Q: Let's begin with the two chains. The target is acyl carrier protein, possibly only one domain of it, and the binder is a nanobody.
Target sequence: MNDSNLLAEITSIVRQAGRIPNQLVVTAESRMVEDLNIDSLDLVNVVLKVQDHFDVVIDDEDMPNLRRVSDLAAFVAERRGSAAA
Starting binder sequence: QVQLQESGGGLVQAGGSLRLSCAASGHNFSILAVGWFRQAPGKEREFVGAISVLTGRTSYADSVKDRFTISRDNAKNTVYLEMNNLKPEDTAVYYCAAVDFFKRPGSSPGDYDYWGQGTQVTVSS

Co-folded model of the target and the binder:
């Protein structure tokens, strides 16, 4: 497993659940609200799809640290690493 | 910008029930939580309760615990405050308020970024 595959999967979820216009570029550094204009409902759906796809839990306390696409990927990577215990 | 609009206020007899709605609208916004506050004449605005739009987790002021229930309908961008067993001391203007998606909600008015105009609830004895 490598981080480029994880980032690609996260980016795909963000595009689909966030209903991102095809012309808008999404990068690892993109801020989901400020740069991608994802609204509250779509952002909830992004979070829910990430939770379901990767079998992780994202709580209200996690959200201040999950502003960018790469933040979601790092969160998932950390939780998968810790699950090996 | 976010616009919040409360509805459902009115006159009700003590012991009765009432449901308030808080509808959110606008573009280029993201909210994590909605809080309900109330302000009685001559008093400061006080916290009633809040719900996370993300998790559905709720919290309530002790004075309304077990009588009030907050719920959400994300498909309608709406949060509800169900008030049961109403008392004259519940008489107030009720406000909904919202906090940005990347902030934590709290029990102080200063913790909230967006505010509705308020709806009057009057409980007669």
């Amino acid at each position: 497993m490598n981080d480029s595959n994880l980032l690609a999967e996260i980016t795909s979820i963000v595009r689909q659940a966030g209903r991102i216009p095809n012309q808008l570029v999404v990068t690892a550094e993109s801020r989901m609200v400020e740069d991608l204009n994802i609204d509250s409902l779509d952002l909830v759906n992004v979070v829910l799809k990430v939770q379901d796809h990767f079998d992780v839990v994202i709580d209200d306390e996690d959200m201040p640290n999950l502003r960018r696409v790469s933040d979601l990927a790092a969160f998932v990577a950390e939780r998968r690493g810790s699950a090996a215990a | 910008q976010v616009q919040l609009q409360e509805s459902g206020g009115g006159l009700v007899q003590a012991g009765g029930s009432l449901r308030l709605s808080c509808a959110a609208s606008g573009h280029n916004f993201s909210i994590l939580a909605v809080g309900w506050f109330r302000q009685a004449p001559g008093k400061e605005r006080e916290f009633v309760g809040a719900i996370s739009v993300l998790t559905g987790r709720t919290s309530y002021a002790d004075s309304v615990k077990d009588r009030f229930t907050i719920s959400r309908d994300n498909a309608k961008n709406t949060v509800y405050l169900e008030m049961n067993n109403l008392k004259p001391e519940d008489t107030a203007v009720y406000y909904c308020a919202a906090v940005d998606f990347f902030k934590r909600p709290g029990s102080s008015p200063g913790d909230y970024d967006y505010w509705g105009q308020g709806t009057q609830v009057t409980v007669s004895s």
How does the starting design sit?

A: Acyl carrier protein carries growing acyl chains during fatty acid synthesis. All the structures and outcomes discussed here are computed predictions, not laboratory measurements. Residues are numbered sequentially along each chain, not by an antibody scheme.

In the model, all three binder loops touch the target. In CDR3, the binder's Phe101 and Phe102 lie against a greasy patch that includes the target's Leu43 and Met63, with Phe102 also reaching Val33, Leu66 and Arg67. CDR2 adds Leu54, which covers Val44, Val47 and Met63. Around that patch the target is acidic: binder Ser52 and Thr55 hydrogen-bond to Asp60, and binder Arg57 forms a salt bridge with Asp59. In CDR1, Ser30 touches Val33, Leu32 touches Asp60, and the backbone of Ile31 hydrogen-bonds to Ser40. Binder Arg104, in CDR3, contacts Glu61.

Q: The first step is p.Ser52Gly, in CDR2. What happens?

A: The modelled interaction gets weaker, so the starting design remains the best design so far. Ser52 hydrogen-bonds to the target's Asp60. With Gly52 the model gives no trustworthy placement, so no replacement contact can be read. Glycine has no side chain to offer that hydrogen bond, which probably contributes to the loss.

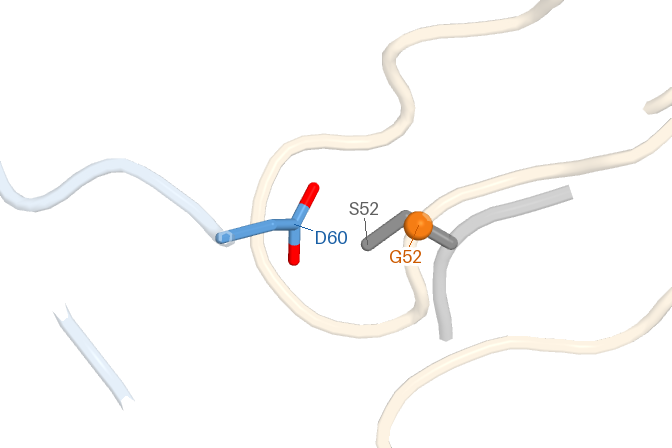
Binder p.Ser52Gly beside the target's Asp60, with the old side chain in gray, the new residue in orange and the target in blue. Dashes in these pictures mark polar contacts in a single prediction; the description keeps to bonds found in a majority of the models.

Q: And p.Ser52Ala at the same CDR2 position?

A: Predicted affinity decreases sharply, and the best design so far is unchanged. The starting contact is again the hydrogen bond from Ser52 to the target's Asp60, and Ala52 has no reliably modelled pose. Alanine keeps a small side chain but lacks the hydroxyl, so the missing polar group is a likely part of the problem.

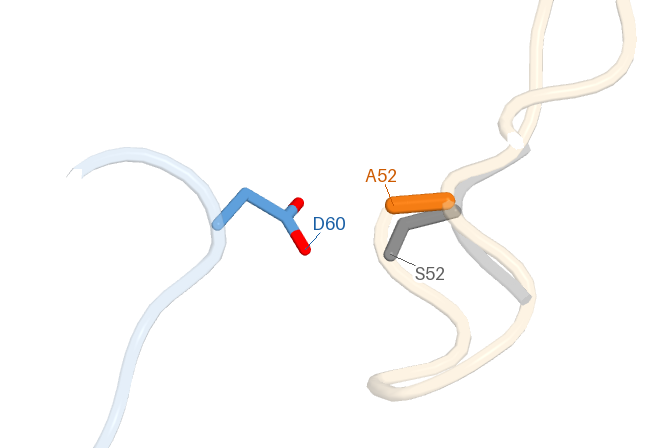
Binder p.Ser52Ala, laid onto the earlier design's pose, beside the target's Asp60.

Q: Moving to CDR3, what does p.Phe101Val do?

A: It comes out behind in the prediction, and Phe101 is retained. That phenylalanine rests against the target's Leu43 and Met63. The model does not settle on a dependable position for Val101. Valine is also nonpolar, but it is smaller and has no ring, so it may cover too little of this greasy surface.

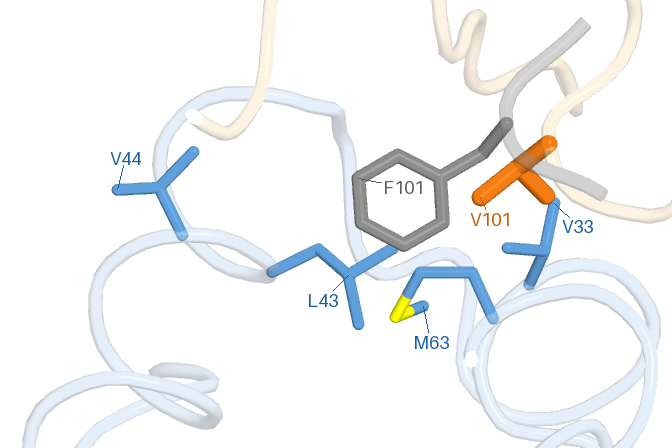
Binder p.Phe101Val near the target's Val33, Leu43, Val44 and Met63.

Q: The next edit is in CDR1: p.Ser30Lys. How does it fare?

A: This edit is predicted to destabilize the complex, and the best design so far keeps Ser30. The serine makes a modest contact with the target's Val33. For Lys30 the predicted arrangement is too uncertain to interpret. A long, charged side chain is probably a poor partner for nonpolar Val33, although the model shows no specific clash.

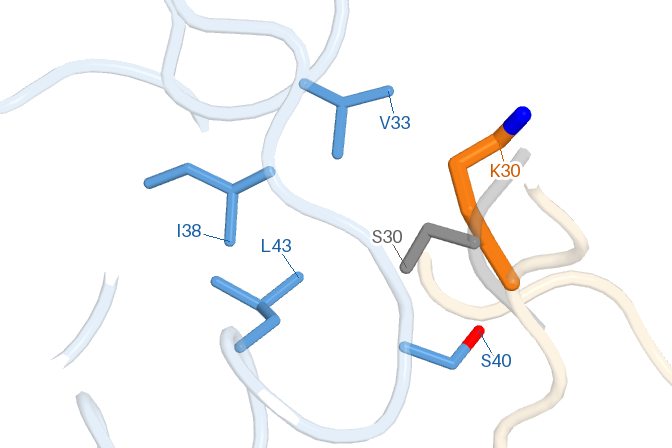
Binder p.Ser30Lys near the target's Val33, Ile38, Ser40 and Leu43.

Q: What about p.Phe102Val, in CDR3?

A: The modelled interaction gets weaker, and Phe102 stays. It has the broadest set of contacts in the starting design, touching the target's Val33, Leu43, Met63, Leu66 and Arg67. Val102 comes without a pose that can be trusted. The smaller side chain probably cannot span so many neighbors.

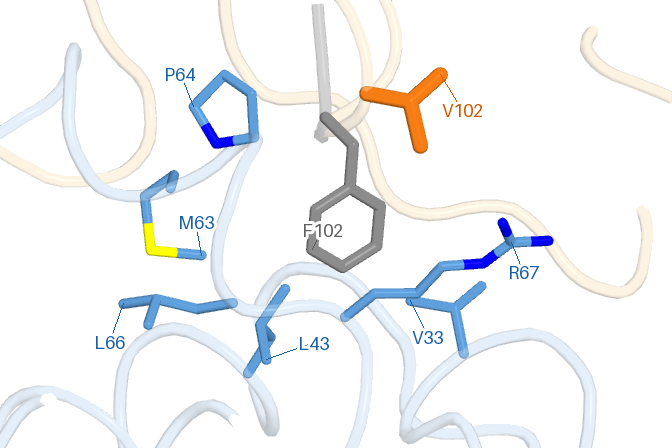
Binder p.Phe102Val near the target's Val33, Leu43, Met63, Pro64, Leu66 and Arg67.

Q: Next comes p.Ile31Ser, in CDR1.

A: Predicted affinity drops by a large margin, so Ile31 is kept. Its listed contact is a hydrogen bond from its own backbone to the target's Ser40. Serine has a backbone too, so that contact alone does not explain the result, and the uncertain pose of Ser31 offers no further clue.

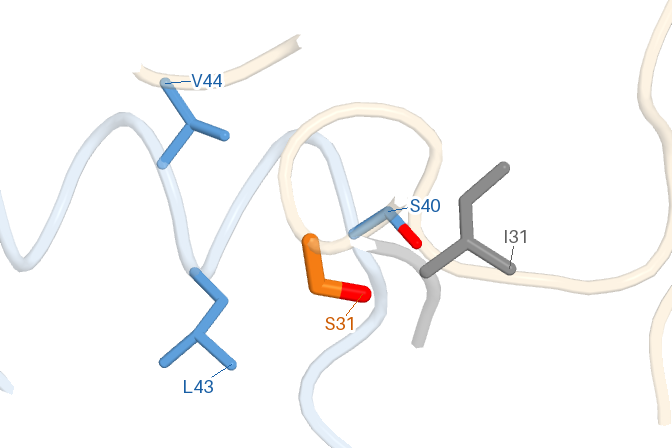
Binder p.Ile31Ser, laid onto the earlier design's pose, near the target's Ser40, Leu43 and Val44.

Q: Does p.Asn28Thr, also in CDR1, change much?

A: It comes out far behind in the prediction, and the best design so far still has Asn28. The size of the drop is surprising, because Asn28 has only a marginal contact with the target's Asn37. Thr28 has no clear predicted placement, and the contacts do not explain the result.

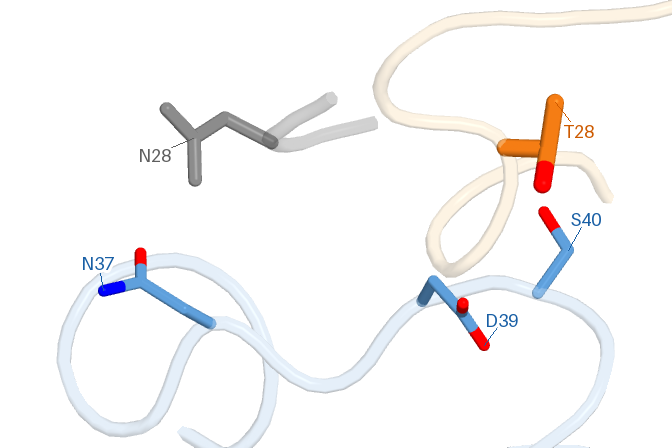
Binder p.Asn28Thr, laid onto the earlier design's pose, near the target's Asn37, Asp39 and Ser40.

Q: The following step is p.Thr55Leu, in CDR2.

A: The edit is predicted to destabilize the complex, so Thr55 remains. Threonine hydrogen-bonds to the target's Asp60. Leu55 is not placed with any confidence. Leucine's side chain is greasy and cannot hydrogen-bond, which probably suits an acidic partner poorly.

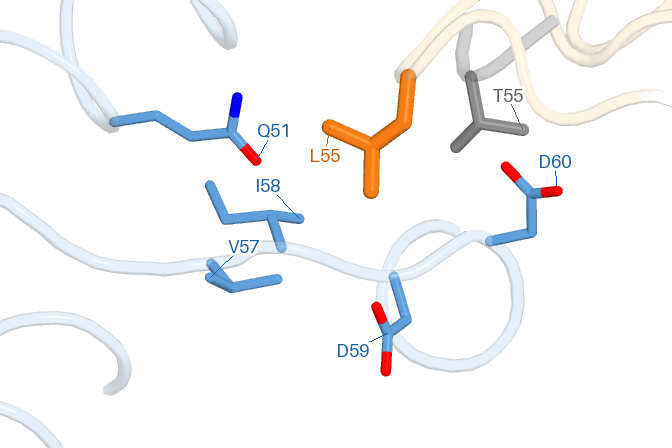
Binder p.Thr55Leu near the target's Gln51, Val57, Ile58, Asp59 and Asp60.

Q: Position 30 in CDR1 comes up again, this time as p.Ser30Asn.

A: Predicted affinity decreases, and Ser30 is still the residue in the best design so far. Its contact is with the target's Val33, while Asn30 lacks a convincing pose. Asparagine is uncharged but larger and more polar than serine, which may fit badly beside a nonpolar valine.

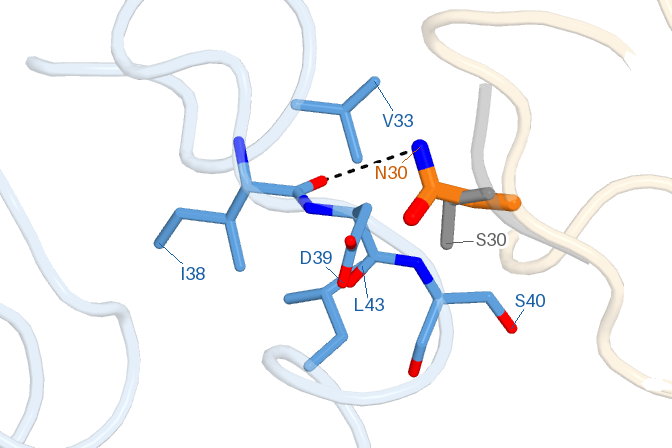
Binder p.Ser30Asn near the target's Val33, Ile38, Asp39, Ser40 and Leu43.

Q: Now p.Leu54Tyr, in CDR2. What does the model say?

A: The modelled interaction gets stronger, and this edit is carried forward. Leu54 touches the target's Val44, Val47 and Met63. Tyr54 keeps all three and adds Leu48, Ile58 and Asp59, along with side-chain hydrogen bonds to Gln51 and to the backbone of Ile58. One contact disappears elsewhere: binder Leu32 no longer touches Asp60. Tyrosine probably helps by pairing a broad ring with a polar hydroxyl, which suits a greasy surface with polar groups nearby.

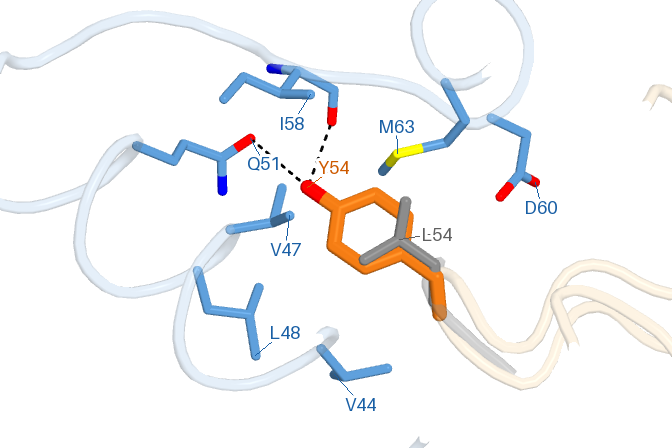
Binder p.Leu54Tyr near the target's Val44, Val47, Leu48, Gln51, Ile58, Asp60 and Met63.

Q: With Tyr54 in place, what does p.Phe101Ser do in CDR3?

A: It comes out far behind the best design so far, which keeps Phe101. In the Tyr54 design, this phenylalanine touches the target's Leu43, Val44 and Met63. Ser101 has no reliable modelled position. A small polar side chain is probably a weak substitute for a large aromatic one against three nonpolar residues.

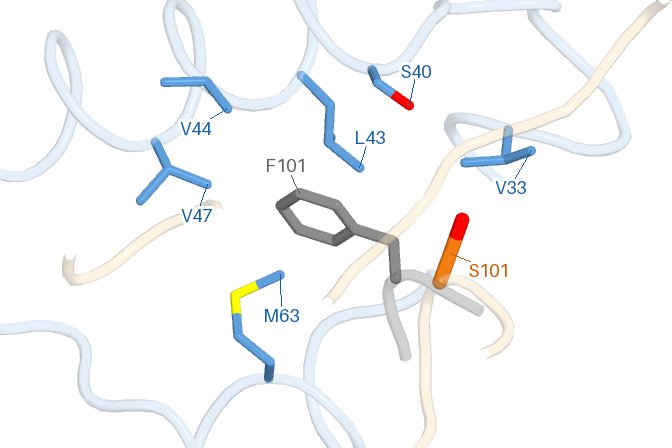
Binder p.Phe101Ser near the target's Val33, Ser40, Leu43, Val44, Val47 and Met63.

Q: And p.Phe101Arg at the same position?

A: This edit is predicted to destabilize the complex strongly, and Phe101 stays. The contacts at stake are the same: the target's Leu43, Val44 and Met63. Arg101 is long enough to reach, but the model finds no settled pose for it. Its positive charge is probably unwelcome on a greasy patch, even though acidic residues lie elsewhere on the target.

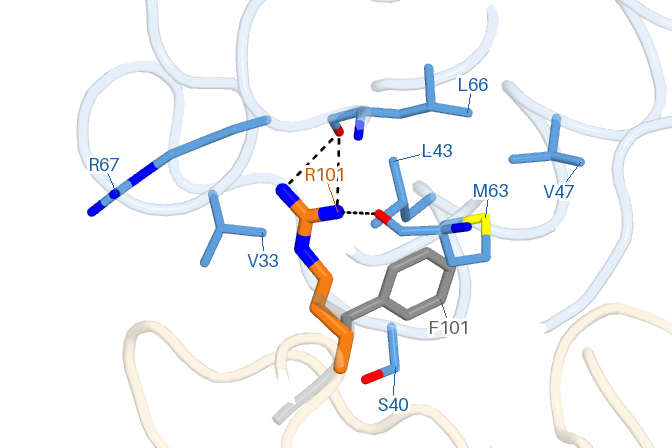
Binder p.Phe101Arg near the target's Val33, Ser40, Leu43, Val47, Met63, Leu66 and Arg67.

Q: The next step returns to p.Ser30Asn in CDR1, now alongside Tyr54. Does the new background matter?

A: The modelled interaction gets much weaker, a larger drop than the same edit shows in the starting design. Ser30 is therefore kept. It still touches the target's Val33, and Asn30 again lacks an interpretable pose. The extra polar bulk remains a plausible reason, but the contacts do not say why the penalty is larger here.

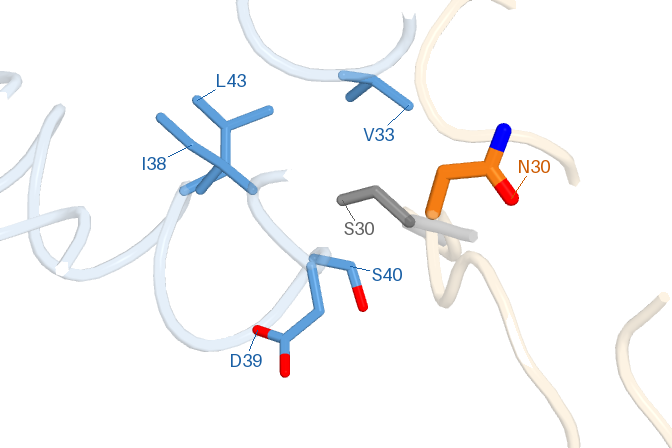
Binder p.Ser30Asn, in the Tyr54 design, near the target's Val33, Ile38, Asp39, Ser40 and Leu43.

Q: Likewise p.Thr55Leu in CDR2, retried with Tyr54 present?

A: Predicted affinity falls steeply, and the best design so far holds on to Thr55. Here threonine both hydrogen-bonds to the target's Asp60 and rests against it. Leu55 once more has no dependable placement. Losing the polar group that faces an acidic residue is again the likeliest reason.

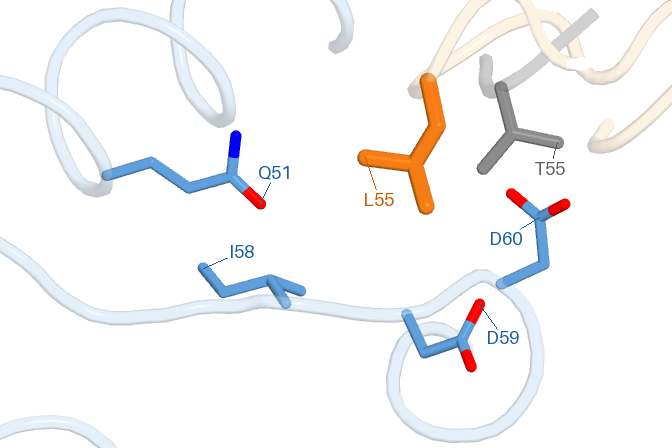
Binder p.Thr55Leu, in the Tyr54 design, near the target's Gln51, Ile58, Asp59 and Asp60.

Q: What about p.Ser30Ala, in CDR1?

A: It comes out ahead in the prediction, so the best design so far now carries Ala30 and Tyr54. Ser30 touches the target's Val33, whereas Ala30 rests against Ser40 instead. Serine's hydroxyl makes no listed hydrogen bond here, so removing it may cost little while keeping the side chain small.

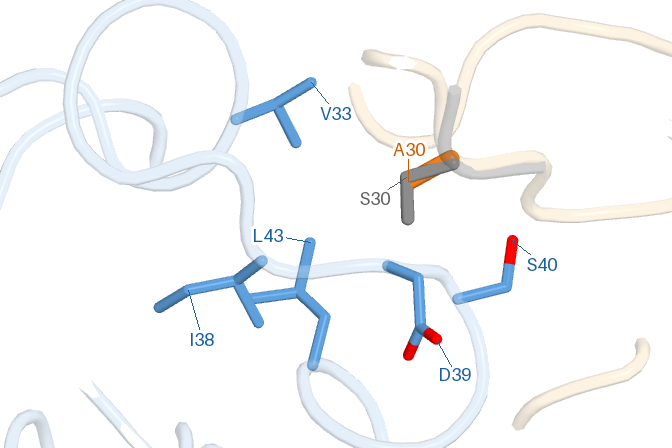
Binder p.Ser30Ala near the target's Val33, Ile38, Asp39, Ser40 and Leu43.

Q: Back to CDR2 for p.Ser52Glu.

A: The complex is predicted to be strongly destabilized, and Ser52 remains. Its hydrogen bond to the target's Asp60 is the contact at risk, and the model cannot place Glu52 with confidence. Glutamate is negatively charged, as Asp60 is, so repulsion is a likely cause.

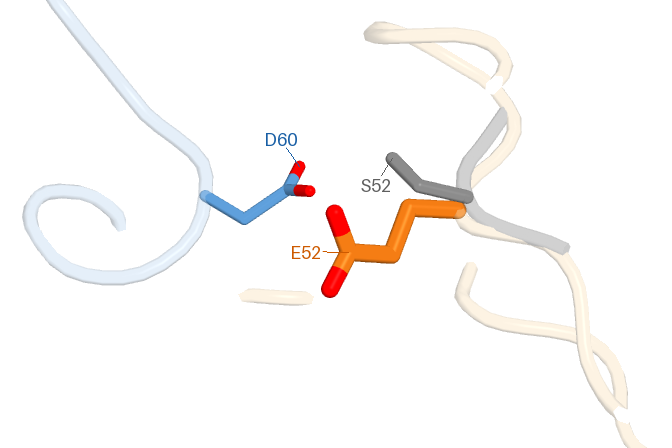
Binder p.Ser52Glu, laid onto the earlier design's pose, beside the target's Asp60.

Q: What if the CDR2 tyrosine is replaced, as p.Tyr54Ile?

A: The modelled interaction gets far weaker, so Tyr54 stays. This time the new contacts can be read. Tyr54 touches the target's Val44, Val47, Leu48, Ile58, Asp59 and Met63, and hydrogen-bonds to Gln51 and the backbone of Ile58. Ile54 keeps only Val44. Other contacts shift as well: binder Ala30 moves from Ser40 to Val33, Phe101 loses Val44, and Phe102 loses Met32. Isoleucine is nonpolar but has neither ring nor hydroxyl, which fits the loss of both kinds of contact.

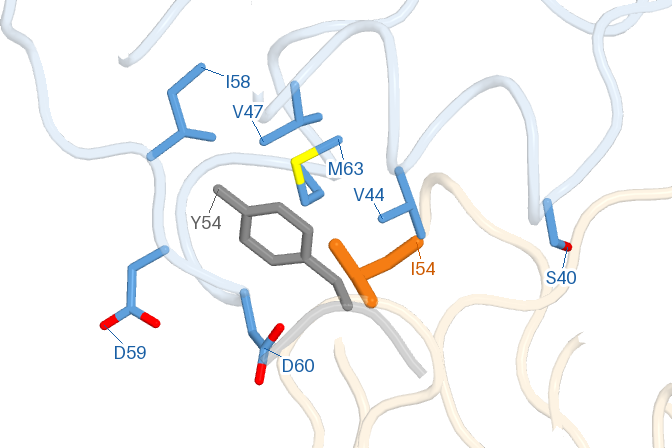
Binder p.Tyr54Ile near the target's Ser40, Val44, Val47, Ile58, Asp59, Asp60 and Met63.

Q: Next is p.Ile31Tyr, in CDR1.

A: Predicted affinity decreases by a wide margin, and Ile31 is retained. The known contact is the hydrogen bond from Ile31's backbone to the target's Ser40. Tyr31 has no trustworthy pose. Tyrosine could in principle make the same backbone bond, so the contacts leave this result unexplained.

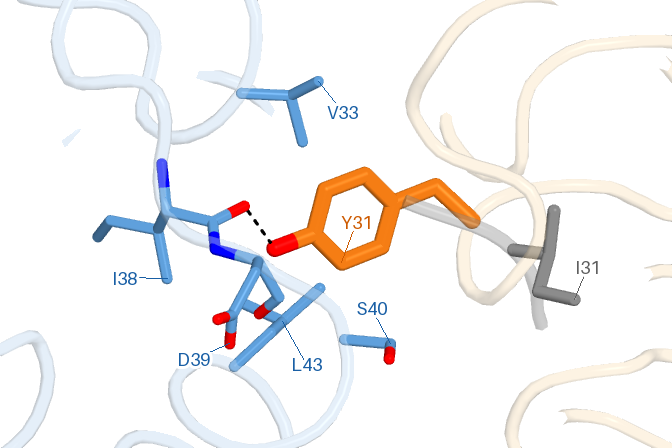
Binder p.Ile31Tyr near the target's Val33, Ile38, Asp39, Ser40 and Leu43.

Q: And p.Pro105Phe, in CDR3?

A: This edit is predicted to stabilize the complex and joins Ala30 and Tyr54 in the best design so far. Pro105 has no steady contact with the target, while Phe105 rests against Asp60. The larger side chain probably reaches a surface that proline leaves uncovered.

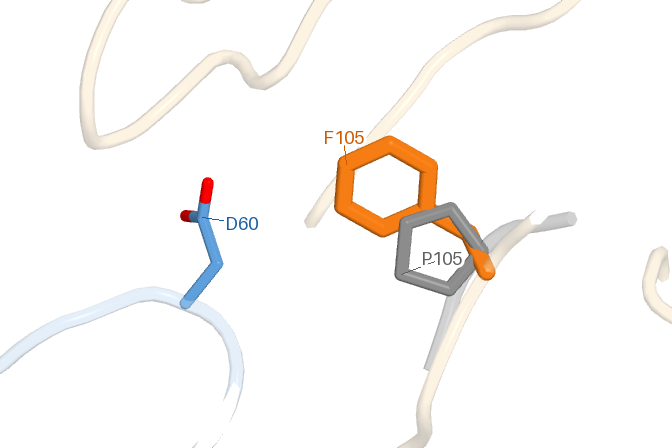
Binder p.Pro105Phe beside the target's Asp60.

Q: Which design is the overall best, and how does it compare with the start?

A: It is the one carrying p.Ser30Ala, p.Leu54Tyr and p.Pro105Phe, and it comes out far ahead of the starting design in the prediction. Its modelled interface is confident. Besides the contacts already described, binder Arg57 now bridges to both Asp59 and Asp60, and binder Asp100 pairs with the target's Arg67.
Final binder sequence: QVQLQESGGGLVQAGGSLRLSCAASGHNFAILAVGWFRQAPGKEREFVGAISVYTGRTSYADSVKDRFTISRDNAKNTVYLEMNNLKPEDTAVYYCAAVDFFKRFGSSPGDYDYWGQGTQVTVSS

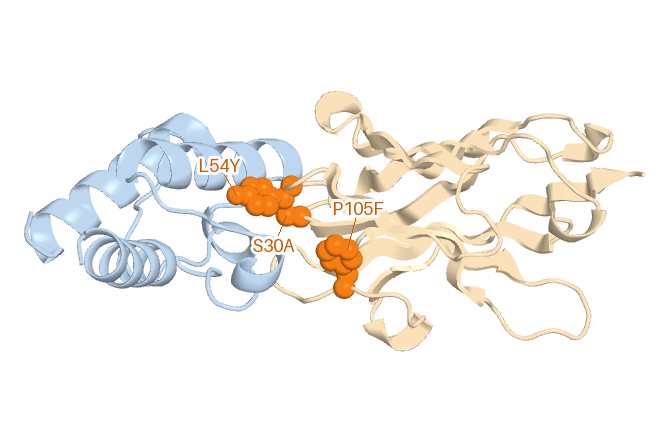
The whole final complex, with the target in pale blue, the binder in pale orange, and the side chains that differ from the start as orange spheres.

Q: So what does this target want from a binder?

A: The predictions favor broad aromatic side chains over the greasy patch. At 101, phenylalanine is preferred to valine, serine and arginine; at 102, it is preferred to valine, the only alternative tried. Position 54 favors tyrosine, which combines ring contacts with hydrogen bonds, over leucine and isoleucine.

Beside the target's Asp60, they favor small hydroxyl side chains: serine at 52 and threonine at 55. Glycine, alanine and glutamate fall behind at 52, as does leucine at 55. Phenylalanine at 105 adds a contact with the same aspartate. Arg57 suits the acidic rim by charge, but no edit tests it.

In CDR1, position 30 favors small alanine over serine, with lysine and asparagine behind. Isoleucine at 31 and asparagine at 28 are best left alone, though the contacts do not show why. What to avoid, then, is shrinking the aromatics, putting charge on the greasy patch, and placing negative or purely greasy side chains where Asp60 has a hydrogen-bonding partner. Whether the final design binds in reality remains unknown.